The target, the Mis18 domain of Mis18-alpha from Otolemur garnettii: PLVFLCSGCRRPLGDSLSWVTNQEDTNCILLRSVSCNVSVDKEQKLSKREKENGCILETLYCAGCSLNLGYVYRCTPRDLDSKRDLFCLSVEAIESYIL

The starting antibody Fv: VH: EVQLVESGGGLVQPGGSLRLSCAASGFDMILYTLNWVRQAPGKGLEWVGQIRNVLYDYTTHYAESVKGRFTISRDDSKNSLYLQMNSLKTEDTAVYYCARNFINSDGSIDYWGQGTTVTVSS VL: DIVMTQTPLSLSVTPGQPASISCKSSQSLLDDDGKTLLNWVLQKPGQSPQRLIYEVSNRSSGVPDRFSGSGSGTDFTLKISRVEAEDVGVYYCMQSLTLPTFGQGTKLEIK

Folding the sequences together gives this model.
Amino acid sequence: PLVFLCSGCRRPLGDSLSWVTNQEDTNCILLRSVSCNVSVDKEQKLSKREKENGCILETLYCAGCSLNLGYVYRCTPRDLDSKRDLFCLSVEAIESYIL
Amino acid sequence: EVQLVESGGGLVQPGGSLRLSCAASGFDMILYTLNWVRQAPGKGLEWVGQIRNVLYDYTTHYAESVKGRFTISRDDSKNSLYLQMNSLKTEDTAVYYCARNFINSDGSIDYWGQGTTVTVSS
Amino acid sequence: DIVMTQTPLSLSVTPGQPASISCKSSQSLLDDDGKTLLNWVLQKPGQSPQRLIYEVSNRSSGVPDRFSGSGSGTDFTLKISRVEAEDVGVYYCMQSLTLPTFGQGTKLEIK
């Protein structure tokens, strides 16, 4: 198992038990759940990516250091429903450690 | 910046052994499957083998042409990938590349190192 | 092993003209998730390989939009709409559905 730490302040953000898949075009991992150290900015934004047309996102940040971690999918069109409520954490924003 | 730097290539006689290293930097190697790919002089690319990460118990896979002779290992604490080559044959002469793909991905190699040259000759 | 067959093996093109490279696989490259795992790789002279295209048609970061991929099932095509001098090199298709295998390569040269 792996734990994912914030690259800015090393607070734990989640673990590999929640790991669903990778998303190569955004360089991120998709998790089903995250720790309380991940805060969600409730201001919703429309995805600007053509592949995600119609997706509504909320920005994720580290509660300890405010680092932008990525986003969570809140509303998705039918063909993207598998992504709804998944947390997209940027690989550059995390460090992985073996437990 | 993502870097994969191979080393350890050289001249070796048939039947000999050689160990290649690949130093990774600029990315979280733990999140990746690591591969060796080779290219004989004037020839195309040939996948040699891979090693998965800790979530897959570092499981390895090899091309049939090298199975039983080559061993891939990794040391995540040192950001390093290794290829131990035993019982070398002249047809193993090639440039050897270190390459990566996301763990839990579709196997698409997204970054390649610079390569190190292995020559197996009498 | 899945055999990947490229045609042509060599291609000489006048600058500014289109180029097309065919790749055929010995079996379907469609995975259980509905993705087709066909990749294109370019090796420029004196350089290590670089990924151009993944999942048939998705360009890797930094790849010009004059490169496009298409195909389904077992038949795939890489197209360059207007060949430029920096496009010279050897183009490989690669499948990643199983243990990776490459086509023989297509050498692209400028006339």
């Amino acid at each position: 198992p792996l734990v994912f730490l914030c690259s800015g302040c090393r607070r734990p953000l989640g673990d590999s038990l929640s790991w669903v898949t990778n998303q190569e075009d955004t360089n991120c991992i998709l998790l089903r759940s995250v720790s309380c150290n991940v805060s969600v900015d409730k201001e919703q934004k429309l995805s600007k990516r053509e592949k995600e047309n119609g997706c509504i996102l909320e920005t994720l940040y580290c509660a300890g250091c405010s680092l932008n971690l990525g986003y969570v999918y809140r509303c998705t069109p039918r063909d993207l429903d598998s992504k709804r409520d998944l947390f997209c954490l940027s690989v550059e924003a995390i460090e992985s450690y073996i437990l | 910046e993502v870097q994969l730097v191979e080393s350890g290539g050289g001249l070796v006689q048939p039947g000999g052994s050689l160990r290649l290293s690949c130093a990774a930097s600029g990315f979280d190697m733990i999140l990746y499957t690591l591969n060796w790919v080779r290219q004989a002089p004037g020839k195309g690319l040939e996948w040699v083998g891979q090693i998965r990460n800790v979530l897959y118990d570092y499981t390895t896979h090899y091309a049939e042409s090298v199975k039983g002779r080559f061993t891939i290992s990794r040391d995540d604490s040192k950001n390093s990938l290794y290829l131990q080559m035993n019982s070398l044959k002249t047809e193993d002469t090639a440039v050897y590349y270190c390459a990566r793909n996301f763990i839990n991905s579709d196997g698409s190699i997204d970054y390649w190192g610079q390569g190190t040259t292995v020559t197996v000759s009498s | 092993d899945i055999v990947m067959t490229q045609t042509p093996l060599s291609l000489s093109v006048t600058p500014g003209q289109p180029a097309s490279i065919s790749c055929k696989s010995s079996q379907s490259l469609l995975d259980d998730d509905g993705k087709t795992l066909l990749n294109w790789v370019l090796q420029k002279p004196g350089q290590s390989p670089q990924r151009l295209i993944y999942e048939v048609s998705n360009r890797s970061s930094g790849v010009p939009d004059r490169f496009s991929g298409s195909g389904s099932g077992t038949d795939f095509t890489l197209k360059i709409s207007r060949v430029e001098a920096e496009d010279v090199g050897v183009y490989y298709c690669m499948q990643s559905l199983t243990l990776p295998t490459f086509g023989q390569g297509t050498k692209l040269e400028i006339k």

The site combined a hydrophobic patch (Leu2, Trp19, Val91, Ile98) with a polar stretch from Asn22 to Asp25. The heavy chain covered the patch and hydrogen-bonded to Ser96 and Asn22, while the light chain reached Glu24 and Lys51. Numbering is sequential along each chain, and residues named without a chain belong to the target. All structures and binding verdicts here came from computation, not experiment.

The first mutant was heavy-chain V54Y/F102L/N104E. The valine had touched Leu2 and Ile98, the phenylalanine Asn22, Glu24 and Val91, and the asparagine's backbone had bonded to Asn22. The model rated it more likely to bind, making it the template for further mutations. In a shifted pose, the tyrosine spanned Pro1, Leu2, Ser16 and Trp19, the leucine met Glu24, and the glutamate bonded to Glu24's backbone, near the like-charged Asp25. Heavy-chain Leu31 gained a backbone bond to Asn22. Broader aromatic coverage may have helped, though no mutation was isolated.

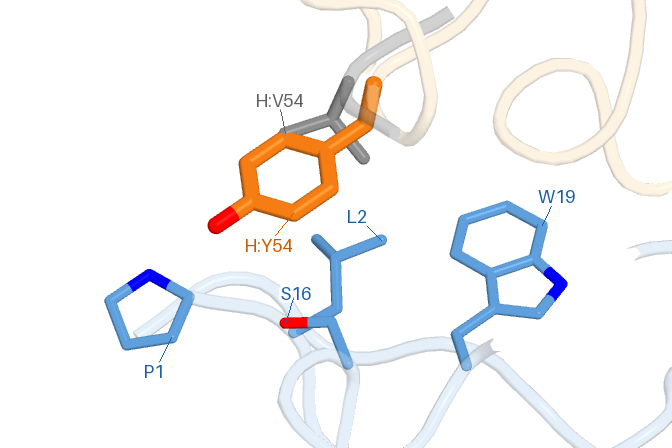
Heavy-chain V54Y by Pro1, Leu2, Ser16 and Trp19, with the old binder overlaid on the new pose (old side chain gray, new orange, target blue). The close-ups each come from a single predicted structure, whose polar contacts are dashed; some don't hold up in repeat predictions, and the text doesn't count them.

Heavy-chain D28N/I103S replaced an aspartate bonded to Ser96 and an isoleucine contacting Asn22, Glu24 and Val91. Predicted binding became far less likely. No reliable pose emerged, leaving it unclear whether lost charge or lost hydrophobic bulk mattered.

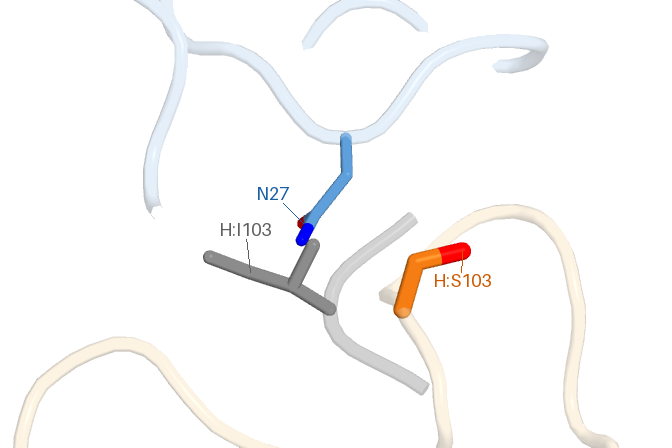
Heavy-chain I103S with Asn27, the old binder overlaid on the new pose.

Heavy-chain I103T/E104N changed that same isoleucine and the glutamate near Asp25. By the model, this mutant was slightly more likely to bind, and it became the template. The threonine lay against Gln23 and Glu24, the restored asparagine had no steady partner, and heavy-chain Leu102 gained a backbone bond to Asn22. Removing a negative charge beside an acidic stretch plausibly helped.

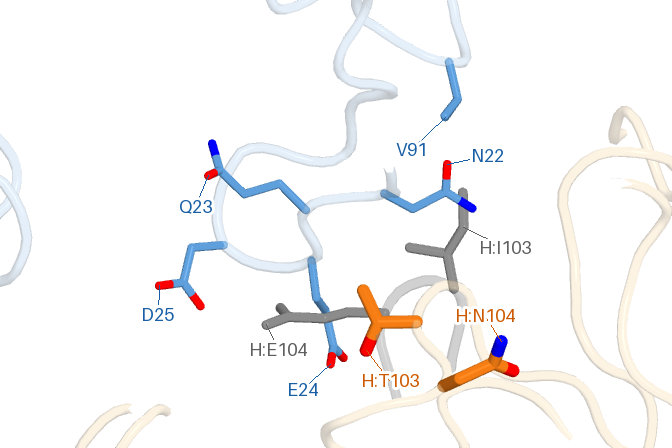
Heavy-chain I103T/E104N with Asn22 through Asp25 and Val91.

In heavy-chain Y54K/L55P/T103N, the outgoing tyrosine and leucine had both touched Trp19, and the threonine Gln23 and Glu24. The model judged binding far less likely and could not place the antibody confidently. Lysine may suit the hydrophobic patch poorly, and proline may have distorted the loop.

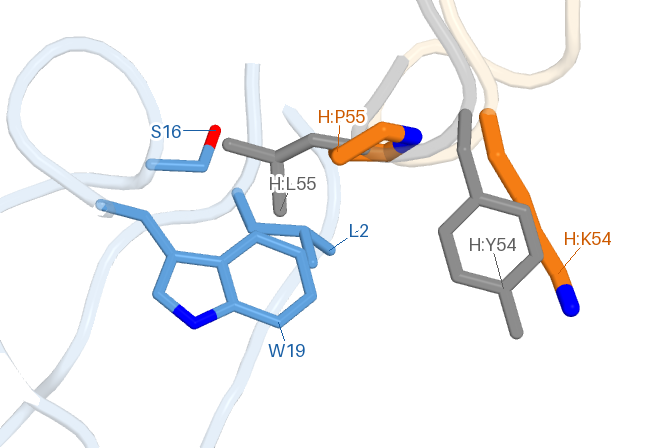
Heavy-chain Y54K/L55P with Leu2, Ser16 and Trp19, the old binder overlaid on the new pose.

Heavy-chain L31I/I109F altered a leucine resting on Trp19, Ile29 and Val91, plus an isoleucine without steady target contact. The predicted likelihood of binding was about the same, so the template stayed. The new isoleucine lost Ile29 but kept Trp19, Val91 and the Asn22 bond, perhaps preserving what mattered. The phenylalanine found no partner.

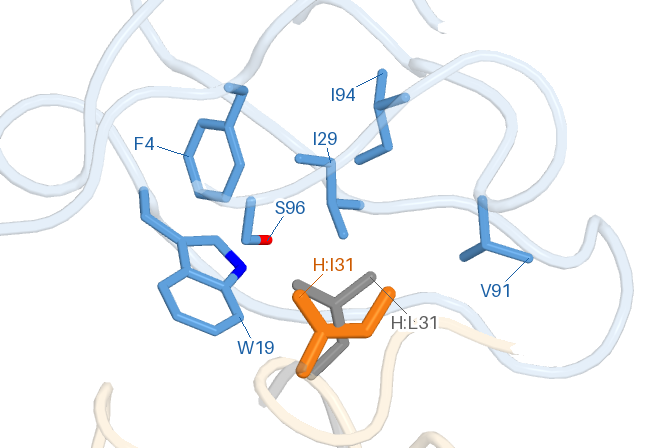
Heavy-chain L31I among Trp19, Ile29, Val91 and Ile94.

Next came heavy-chain R52L/L102F with light-chain D32S. Only the leucine had engaged the target, at Asn22, Asn27 and Val91. This mutant was far less likely to bind, by the model. The phenylalanine added Glu24 but lost the backbone bond to Asn22, while heavy-chain Leu31 lost Trp19, Ile29 and its own Asn22 bond. The larger ring may have displaced its neighbor.

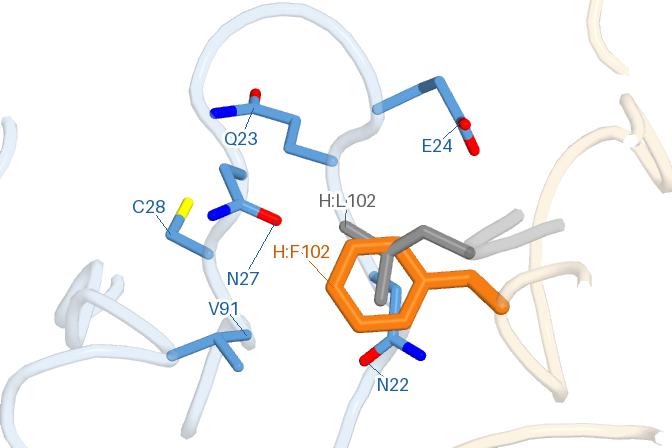
Heavy-chain L102F beside Asn22, Glu24, Asn27 and Val91.

Heavy-chain D57N/L102F replaced the same leucine and an aspartate with no lasting target contact. Modelled binding was far less likely. The ring reached more widely, to Gln23, Glu24 and Cys28, and its backbone kept the Asn22 bond, yet heavy-chain Leu31 suffered the same losses. Extra packing apparently could not compensate.

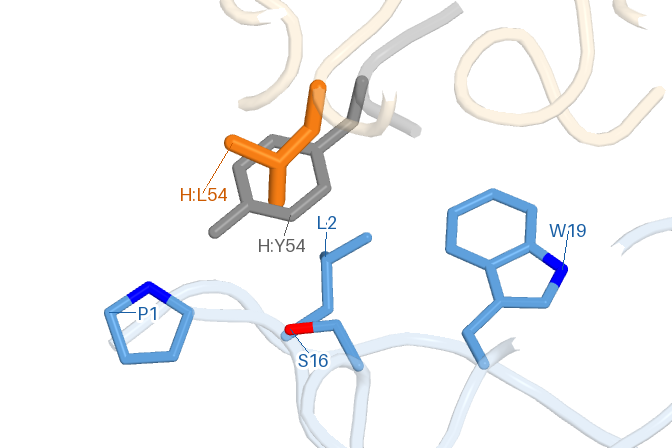
Heavy-chain Y54L with Pro1, Leu2, Ser16 and Trp19.



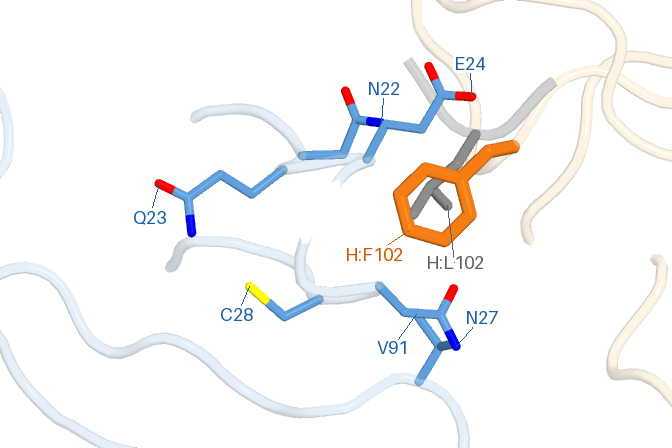
Heavy-chain L102F with Asn22, Gln23, Glu24 and Cys28.

Heavy-chain D28L/Y54L, tried just before D57N/L102F on the same template, removed the aspartate bonded to Ser96 and the tyrosine spanning Pro1, Leu2, Ser16 and Trp19. The model found it far less likely to bind, with no dependable pose. A leucine side chain offers neither hydrogen bonds nor an aromatic face, and either loss could have mattered.

Heavy-chain L102F with light-chain D32S again changed the leucine on Asn22, Asn27 and Val91, plus a noncontacting aspartate. Binding was predicted to be less likely. The phenylalanine added Gln23 and Glu24, but both it and heavy-chain Leu31 lacked their Asn22 bonds. The drop was milder than with heavy-chain R52L included, suggesting that the arginine mattered indirectly.

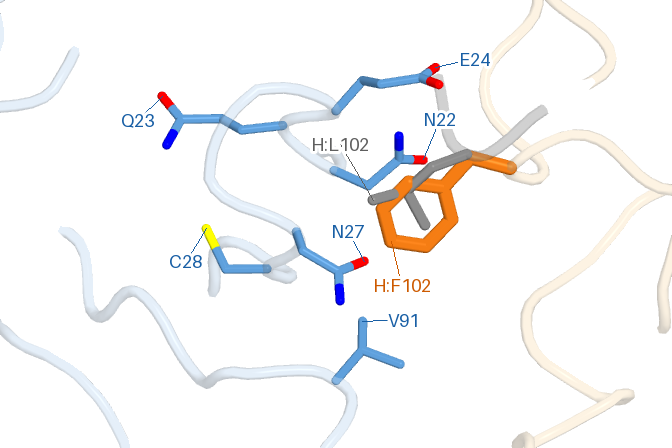
Heavy-chain L102F near Asn22, Gln23, Asn27 and Val91.

Heavy-chain L31I/D106H came with light-chain E55I. The leucine had touched Trp19, Ile29 and Val91, the aspartate nothing steadily, and the glutamate had formed a salt bridge with Lys51 near Asp25. The model made this mutant less likely to bind. Heavy-chain Ile31 packed only against Val91, heavy-chain Tyr54 lost Ser16 and Trp19, and a backbone bond replaced the salt bridge. Since L31I had been tolerated earlier, its companions or the combination seemed responsible.

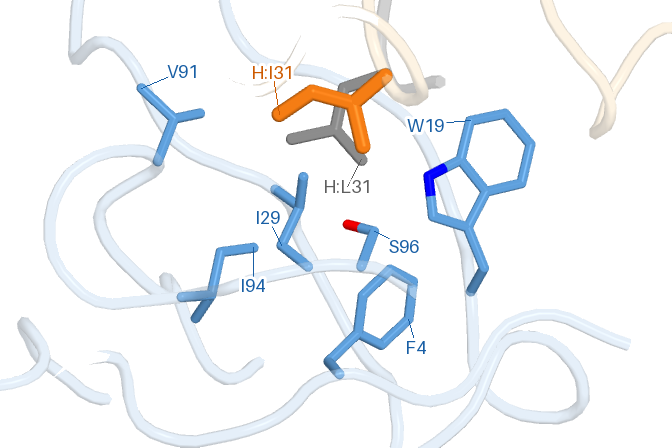
Heavy-chain L31I with Phe4, Trp19, Ile29 and Val91.

Heavy-chain Y54K/T103Y/D110N exchanged the tyrosine on the hydrophobic patch, the threonine on Gln23 and Glu24, and an aspartate near Glu24. Computed binding became far less likely, and the pose was uncertain. Any relief of charge repulsion was presumably outweighed by the other mutations.

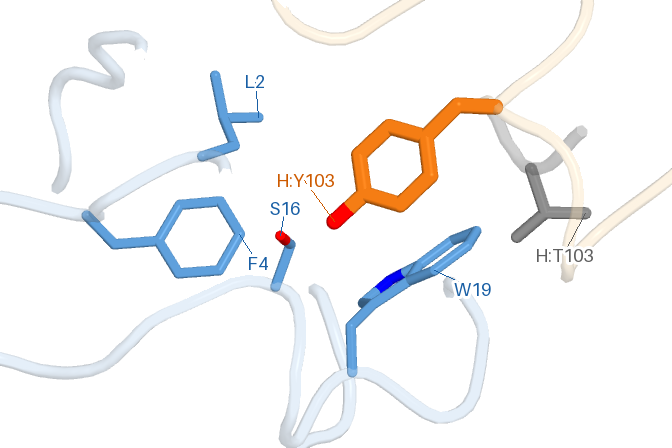
Heavy-chain T103Y with Leu2, Phe4, Ser16 and Trp19, the old binder overlaid on the new pose.

Heavy-chain D106Y with light-chain K35Y replaced an aspartate lacking steady contact and a lysine that grazed Lys51. The mutant was more likely to bind, by the model, and became the template. Light-chain Tyr35 settled against Lys51 and light-chain Tyr54 gained Asp25, while heavy-chain Tyr106 had no stable partner. Swapping a like charge for a ring that can pack along lysine is a plausible reason, though the mutations were not separated.

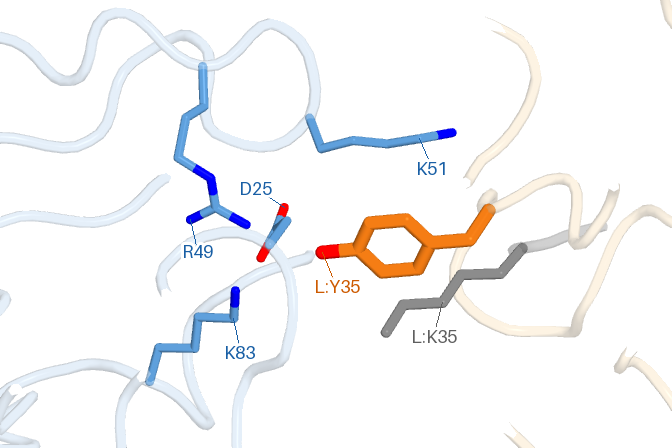
Light-chain K35Y with Asp25, Arg49, Lys51 and Lys83.

Heavy-chain Y54L/L102F changed the tyrosine on Leu2, Ser16 and Trp19 and the leucine on Asn22, Asn27 and Val91. The prediction was that binding was less likely. The new leucine reached only Pro1 and Leu2. The phenylalanine spread further, but its loop lost hydrogen bonds to Thr21 and Glu24, again suggesting that its bulk disturbed neighbors.

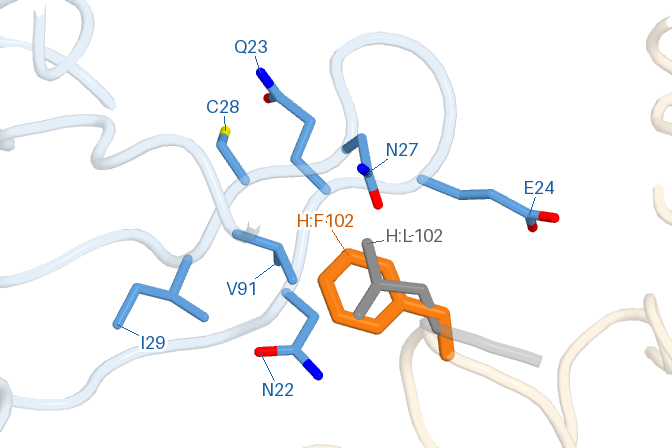
Heavy-chain L102F with Asn22, Glu24, Cys28, Ile29 and Val91.

Heavy-chain Y54F with light-chain Y35K altered the tyrosines on the Trp19 patch and on Lys51, respectively. This mutant came out less likely to bind in the model. The phenylalanine kept the patch contacts, whereas the lysine let go of Lys51. That pointed toward the light-chain reversion, without excluding a role for the missing hydroxyl.

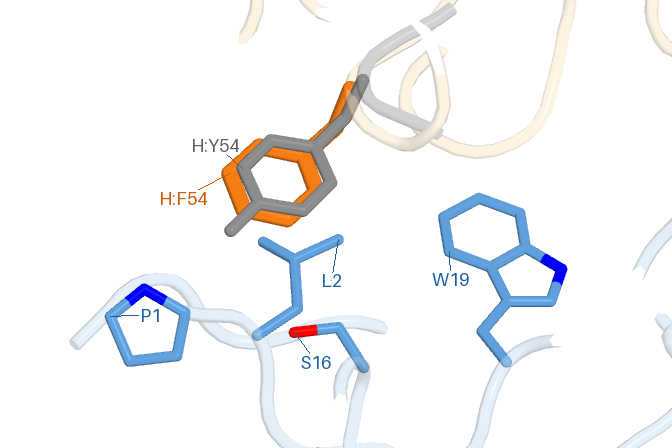
Heavy-chain Y54F beside Pro1, Leu2, Ser16 and Trp19.

Heavy-chain Y54L/L55I replaced neighbors that both leaned on Trp19. By the model, binding was far less likely. The leucine touched Leu2 and Ile98 and the isoleucine took over Leu2, Ser16 and Trp19, but heavy-chain Leu31 lost Trp19, Ile29 and its Asn22 bond. Covering the patch this way seemed to unseat the adjacent loop.

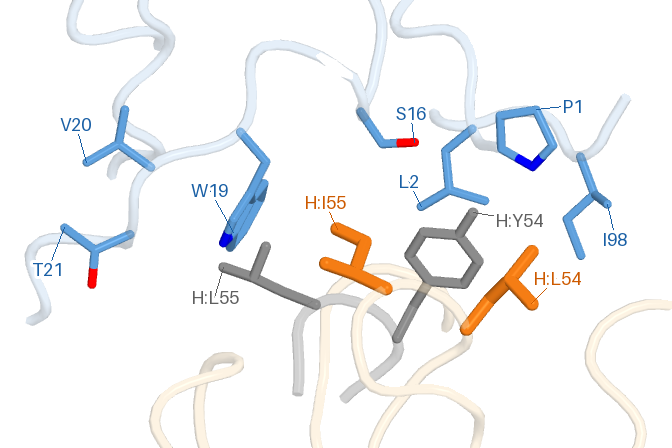
Heavy-chain Y54L/L55I with Leu2, Ser16, Trp19 and Ile98.

The best design carried heavy-chain V54Y/F102L/I103T/D106Y and light-chain K35Y. It was predicted to be far more likely to bind than the start, with a moderately confident interface.

Its sequence: VH: EVQLVESGGGLVQPGGSLRLSCAASGFDMILYTLNWVRQAPGKGLEWVGQIRNYLYDYTTHYAESVKGRFTISRDDSKNSLYLQMNSLKTEDTAVYYCARNLTNSYGSIDYWGQGTTVTVSS VL: DIVMTQTPLSLSVTPGQPASISCKSSQSLLDDDGYTLLNWVLQKPGQSPQRLIYEVSNRSSGVPDRFSGSGSGTDFTLKISRVEAEDVGVYYCMQSLTLPTFGQGTKLEIK

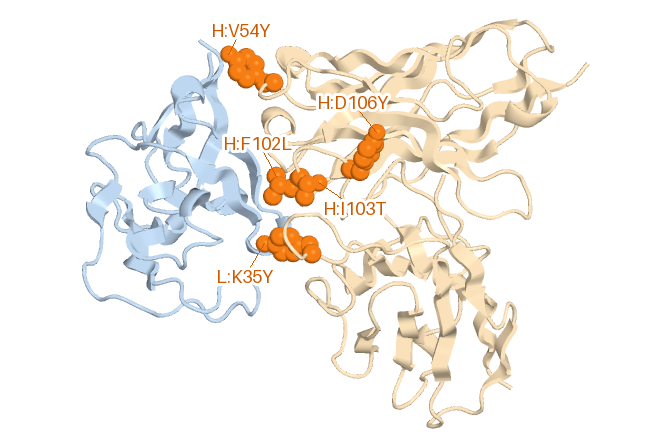
The final complex, target pale blue and binder pale orange, with side chains that differ from the start as orange spheres.

The predictions favored an aromatic heavy-chain Tyr54 across Leu2, Ser16 and Trp19, supported by aliphatic heavy-chain Ile30, Leu31 and Leu55. They favored hydrogen bonds from heavy-chain Asp28 to Ser96 and from the backbones of heavy-chain Leu31 and Leu102 to Asn22. Along the acidic stretch, they preferred neutral, polar heavy-chain Thr103 and Asn104, with light-chain Arg51 pairing with Glu24 and light-chain Tyr35 against nearby Lys51.

The mutations to avoid, all judged in combinations, were leucine or lysine at heavy-chain 54, phenylalanine at heavy-chain 102, and replacement of heavy-chain Asp28 or Arg52. The model did not reward extra packing that came at the expense of heavy-chain Leu31's hold on Trp19 and Asn22.